# Reading an interface: a minibinder against a bacterial antitoxin domain

The target is an antitoxin Xre/MbcA/ParS-like toxin-binding domain-containing protein from Pseudomonadaceae, possibly just one domain of it.

Target sequence: MLAETLTDSGYLAYRTSLFSLLDVPVSASALEIHKQISECFPATRLMQLSEDGVAAAVERDLVIPLRTLKTRIERDLSLTIDESDRLFRIAHVHALADAVFGEPAKAKRWLSKSKERFGGLAPMHLLTTQHGANMVEDMLLRISLGLAF

Starting minibinder, 71 residues: SFLENVRQFVEGMTDPKIMVALRHPLRAVIPRGRKRAERWVKDPGERAEVLRLLSILERRLNAALEEDRRQ

The binder meets the target with its first two helices. On helix 1, N5 hydrogen-bonds to target D23, and F9 rests against target T16, F19 and V26. On helix 2, L22, P25, V29 and R32 follow the target helix running from L12 to S20, while H24 reaches target G102 and E103. Farther along, K35, R36, R39 and W40 face the target stretch from T44 to D52.

All structures and effects here come from computation, not from experiment. Each mutant is built on the best design so far, called the template, and compared with it. Mutations always refer to the binder.

## 1. V29→N

Binder V29 sits against target S20. The change to asparagine sharply decreases predicted affinity.

N29 hydrogen-bonds to target S17 and S20, but binder N5 loses a hydrogen bond to target D23. The new bonds probably do not repay the cost of stripping water from an amide, and asparagine also suits a helix poorly.

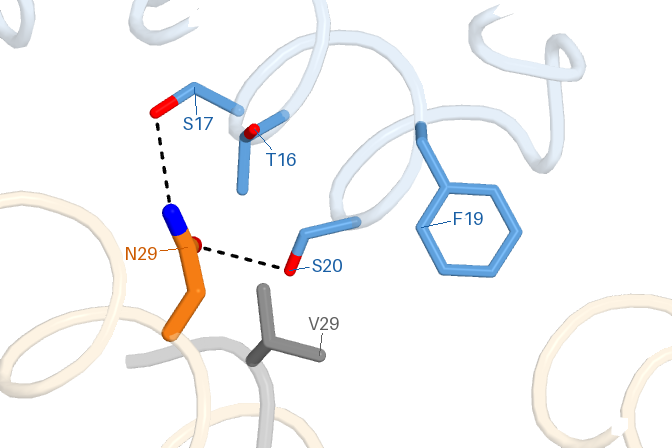
V29→N near target T16, S17, F19 and S20, with the old side chain gray, the new one orange and target residues blue. The close-ups each come from a single predicted structure, whose polar contacts are dashed; the discussion ignores those that don't recur across predictions.

## 2. F2→I + F9→M + A28→I

F2 grazes target D23, F9 covers target T16, F19 and V26, and A28 brushes target P104. This mutant's predicted association is strongly disfavored relative to the template.

The binder shifts position. I28 reaches target D98 and P104, but M9 keeps only F19, and I2 has no stable partner. Lost aromatic packing or added bulk at 28 could each contribute.

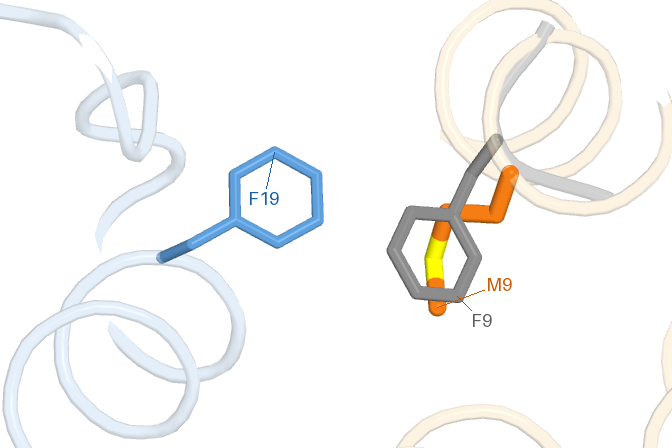
F9→M beside target F19, with the old binder laid onto the new pose.

## 3. L22→F + P25→W + W40→Y

L22 contacts target L12 and A13, P25 contacts A13 and T16, and W40 lies against T44, M47, Q48 and I73. The predicted effect on binding is highly detrimental.

The mutant cannot be placed reliably on the target. Two enlarged side chains may crowd the same target helix, while tyrosine offers less surface than tryptophan.

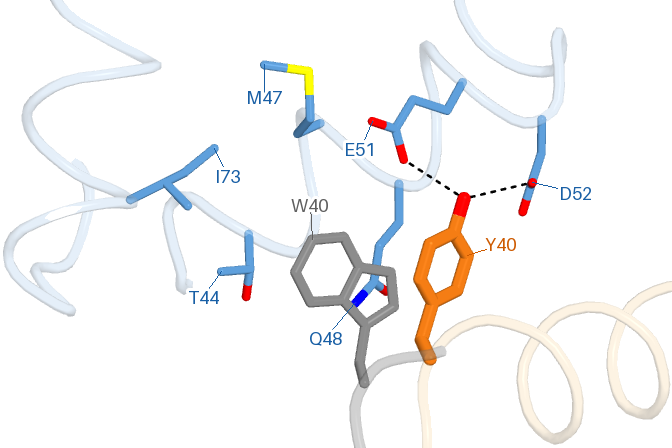
W40→Y among target T44, M47, Q48, E51, D52 and I73.

## 4. F9→L + R32→I + R39→L

F9 lies on the target's F19 patch, R32 hydrogen-bonds to target S20, and R39 forms a salt bridge with target E51. With these mutations, the binder is expected to grip far worse.

No dependable arrangement emerges. Aliphatic side chains cannot make either arginine's polar bonds, but the loss cannot be assigned to one position.

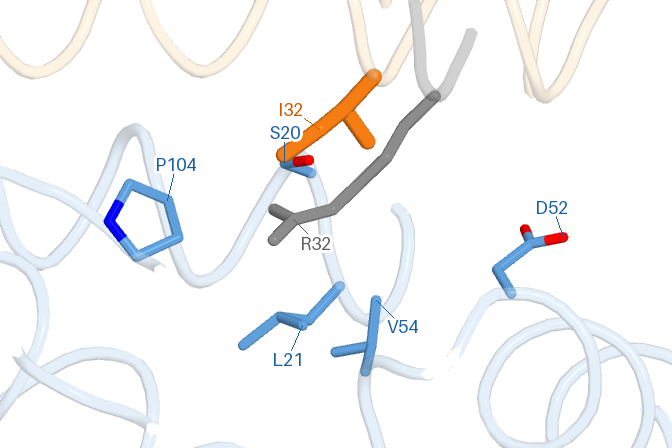
R32→I near target S20, L21, D52, V54 and P104.

## 5. R39→K

Here the arginine paired with target E51 becomes lysine, keeping its charge. This leaves the modelled hold looser.

The salt bridge survives, while neighboring binder W40 loses contact with target M47. The cost may lie in that disturbed packing: preserving charge need not preserve the surroundings.

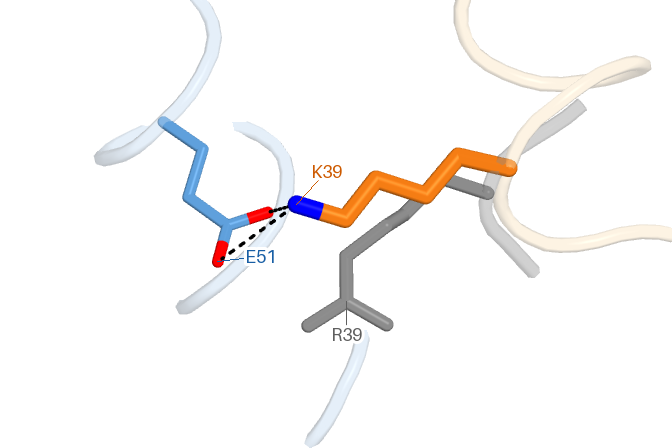
R39→K beside target E51.

## 6. P25→I

Binder P25, in helix 2, touches target A13 and T16. The isoleucine mutant is predicted to bind much more tightly and becomes the template.

I25 keeps both contacts and extends to target D98 and P104, while binder A28 also settles against P104. Isoleucine probably fills space between two target segments that proline left open. It also restores a backbone NH, which may steady the helix.

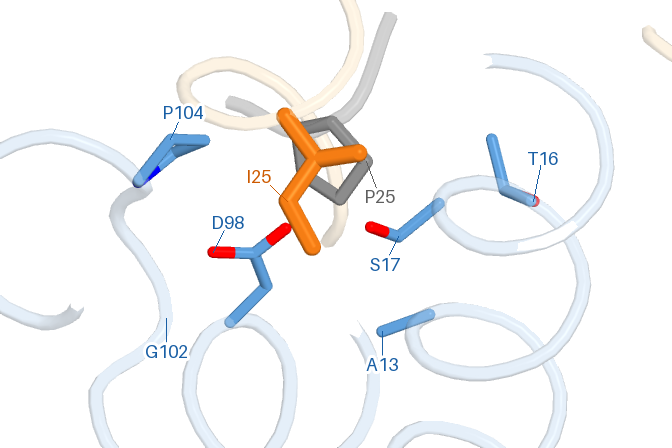
P25→I among target A13, T16, S17, D98, G102 and P104.

## 7. M13→I + A28→L + K35→Y

Loop residue M13 skims target T16, and A28 touches target P104. K35 pairs with target D52 and hydrogen-bonds to the E51 backbone. Together, the changes decrease computed affinity.

L28 adds contact with target D98, but I13 makes no lasting contact, Y35 merely leans on D52, and binder N5 releases target D23. The lost polar bonds plausibly outweigh the added packing.

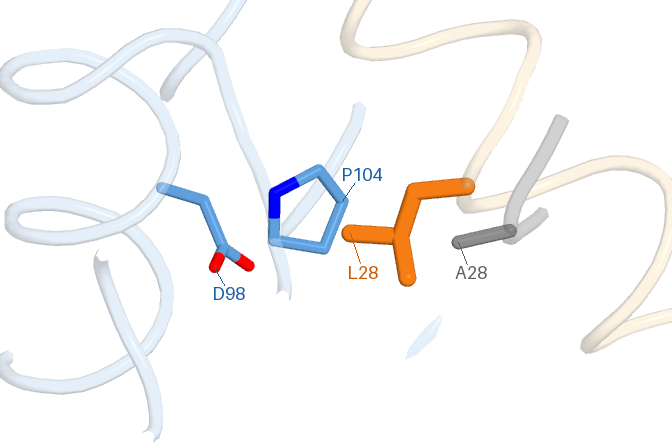
A28→L beside target D98 and P104.

## 8. D68→H

D68 lies on helix 3, without lasting target contact. The mutant's predicted association is on par with the template's, so the template stays.

H68 is equally uninvolved, which probably explains why removing this charge matters little.

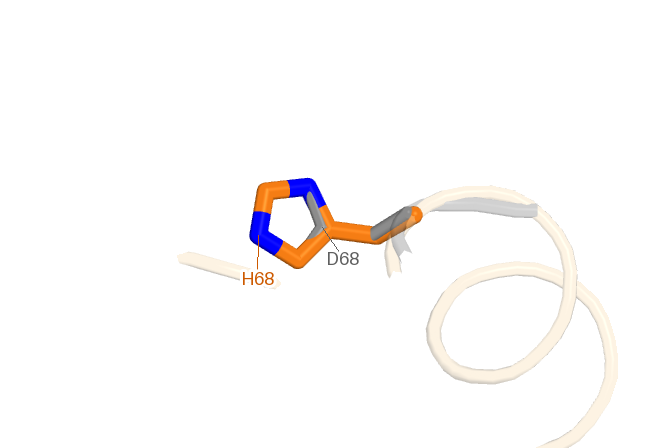
D68→H, with no target residue close enough to draw.

## 9. F2→W + F9→L + L22→M

F2 is at the fringe near target D23, F9 covers the F19 patch, and L22 meets target L12 and A13. The computed effect on binding is neutral, and nothing is carried forward.

L9 retains only target F19, but W2 and binder V6 now contact F19 too, and M22 adds target T16. These gains may offset the smaller side chain at 9.

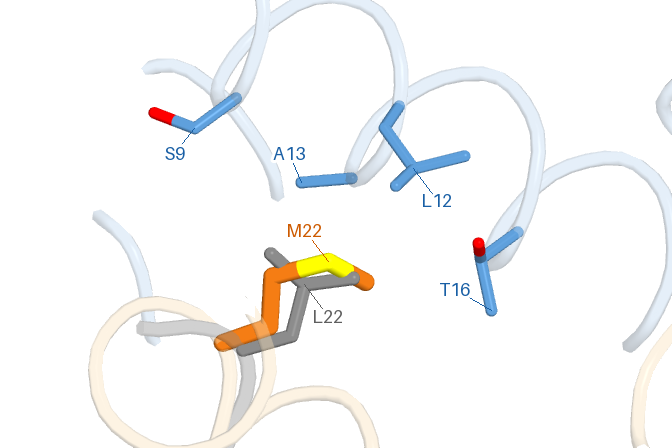
L22→M near target S9, L12, A13 and T16.

## 10. Q8→S

Binder Q8 only brushes target P25 and S27. With serine, the binder is predicted to grip about the same, and the template stands.

S8 has no persistent partner, suggesting that the glutamine's glancing contacts contribute little.

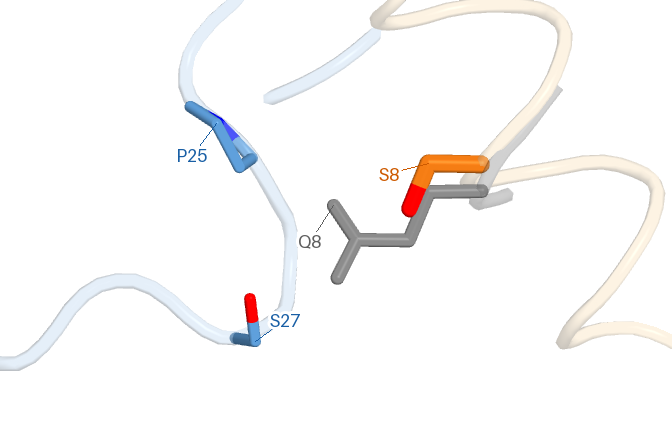
Q8→S near target P25 and S27.

## 11. F9→Q + M13→Q + R36→S

F9 covers the F19 patch, and M13 grazes target T16. In this template, R36 forms a salt bridge with target D23 and a hydrogen bond with Q48, though it lies near the like-charged R45. The mutations leave the predicted hold looser.

Q9 loses target T16, Q13 remains peripheral, and S36 touches only Q48. Reduced coverage at 9 and 36 is a likely cause.

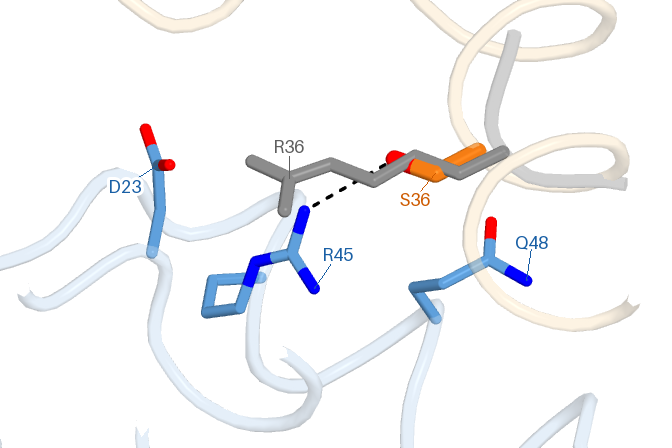
R36→S near target D23, R45 and Q48.

## 12. L22→T + L26→P + R32→F

L22 meets target L12 and A13, L26 skims T16, and R32 hydrogen-bonds to S20 and touches D52. The mutant is predicted to bind far more weakly.

Its position on the target is uncertain. Proline may disrupt helix 2, threonine offers less nonpolar surface, and phenylalanine cannot replace the hydrogen bond; any of these could matter.

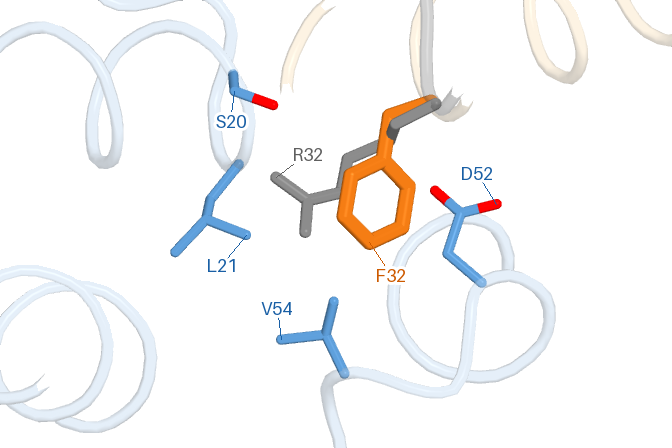
R32→F near target S20, L21, D52 and V54, with the mutant laid onto the earlier design's pose.

## 13. E4→R

E4, on helix 1, has no regular target partner. Reversing its charge does not appreciably alter predicted affinity, and the template is kept.

R4 finds no partner either, so the charge here seems unimportant.

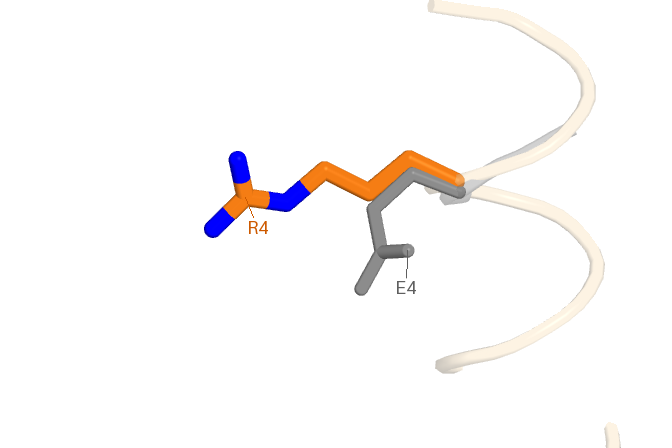
E4→R, with no target residue near enough to show.

## 14. F2→L + L22→M + R36→A

F2 brushes target D23, L22 contacts L12 and A13, and R36 links D23 and Q48. The modelled association is disfavored relative to the template.

L2 stays marginal and M22 again adds target T16, but A36 scarcely reaches Q48. Binder K35 also loses its bond to the target E51 backbone. Since M22 appeared in neutral mutant 9, truncating R36 is the leading suspect, though it is not isolated.

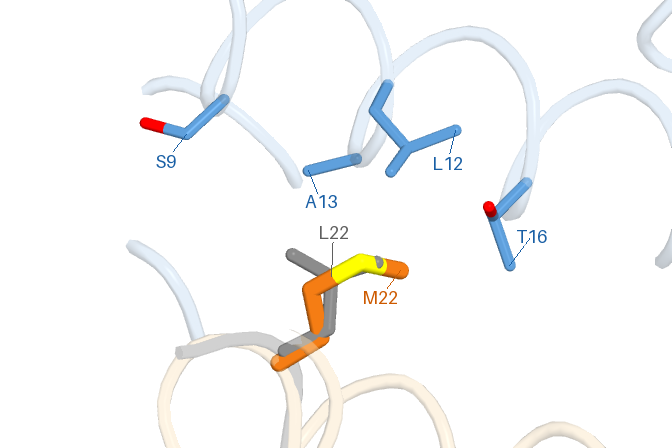
L22→M alongside target S9, L12, A13 and T16.

## 15. H24→N + K35→R + R39→Y

H24 touches target E103, K35 binds target D52 and the E51 backbone, and R39 pairs with E51. The predicted effect is neutral, so the template remains.

N24 keeps E103 and R35 keeps the D52 salt bridge, while Y39 has no stable contact. The E51 salt bridge thus appears dispensable in this combination. The contacts do not explain why lysine at 39 fared worse.

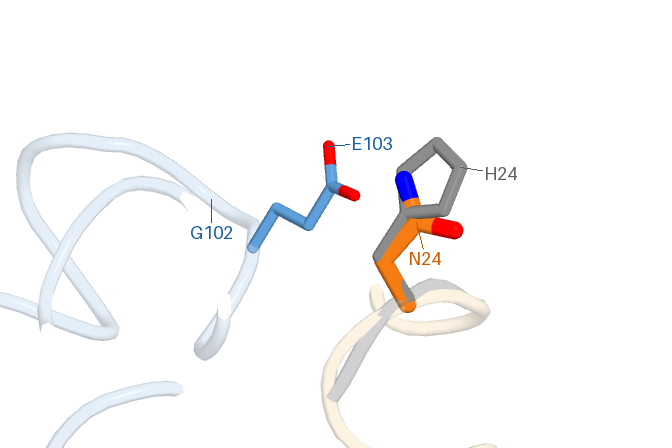
H24→N beside target G102 and E103.

## 16. L22→W + I25→S + L26→Q

L22 sits on target L12 and A13, I25 spans A13, T16, D98 and P104, and L26 grazes T16. This binder is expected to grip much worse.

S25 retains only A13, W22 trades A13 for T16, and Q26 makes no lasting contact. Binder N5 also lets go of target D23. Emptying the space that I25 filled is probably a major cost, consistent with mutant 6.

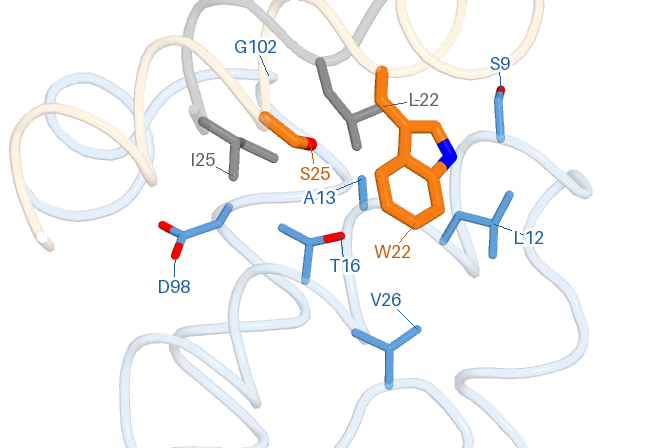
I25→S and L22→W among target S9, L12, A13, T16, V26, D98 and G102.

## 17. F9→Y + R36→Y + D68→H

F9 covers target T16, F19 and V26, R36 binds target D23 and Q48 beside R45, and D68 lies outside the interface. The mutations leave the predicted hold tighter, and all three enter the template.

Y9 keeps the ring's packing and adds a hydrogen bond to T16. Y36 gives up the D23 salt bridge but lies against target T44, R45 and Q48, hydrogen-bonding to T44 and removing the like-charge pairing. Binder F2 now rests on D23 and R45. D68→H was neutral alone, so the tyrosines probably supply the gain, in unknown shares.

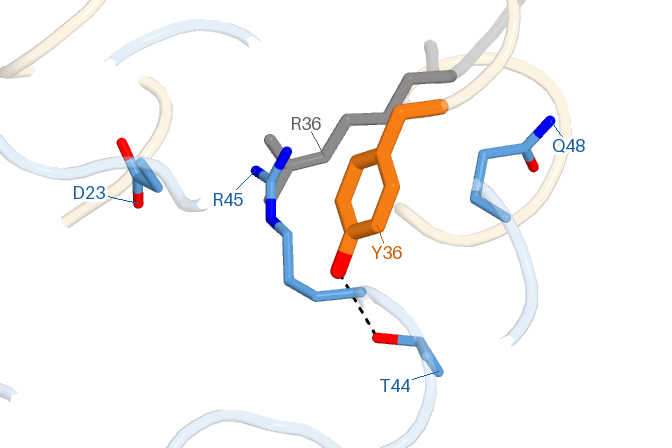
R36→Y among target D23, T44, R45 and Q48.

## 18. Q8→L

Q8 now just grazes target S27. The leucine mutant and the template are predicted to bind about equally, so glutamine stays.

L8 forms no steady contact. As with serine, this position appears too peripheral to matter.

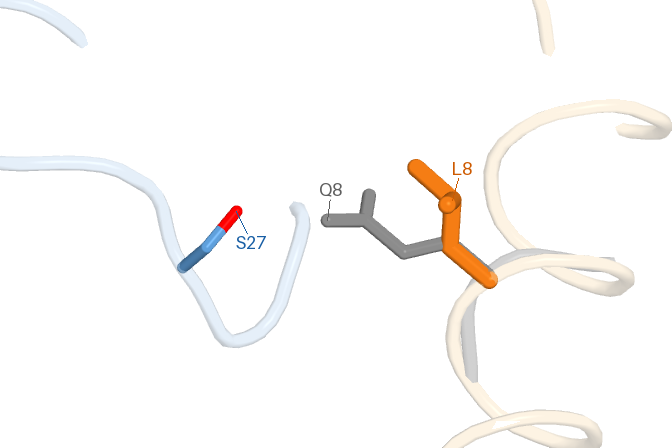
Q8→L near target S27.

## The final design

The best design is mutant 17, carrying F9→Y + P25→I + R36→Y + D68→H. It is predicted to bind far better than the start, and its interface is modelled with confidence.

Final sequence: SFLENVRQYVEGMTDPKIMVALRHILRAVIPRGRKYAERWVKDPGERAEVLRLLSILERRLNAALEEHRRQ

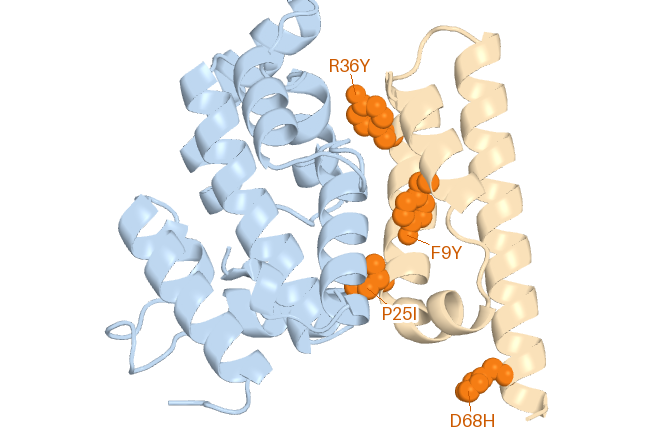
The final complex, with the target pale blue, the binder pale orange and side chains that differ from the start as orange spheres.

## What this target wants

The predictions favor a medium-sized hydrophobic side chain at binder position 25, bridging target T16 to D98 and P104. Isoleucine here gives the clearest single gain. They also favor tyrosines at 9 and 36, tested together, whose rings cover the target's F19 patch and R45–Q48 surface while their hydroxyls bond to T16 and T44.

The supporting binder residues are L22 against target L12 and A13, V29 and R32 at S20, N5 at D23, and W40 against T44, M47, Q48 and I73. Methionine appears tolerable at 22, and arginine is preferred to lysine at 39. Positions 4, 8 and 68 seem indifferent to the changes tried.

The predictions argue against asparagine at 29, despite its added hydrogen bonds. With less certainty, since these came in combinations, they also disfavor small residues at 25 or 36, aromatics at 22, larger residues at 28, nonpolar replacements for R32, and proline at 26. Overall, they favor filling space with nonpolar surface and adding hydrogen bonds where that packing is preserved.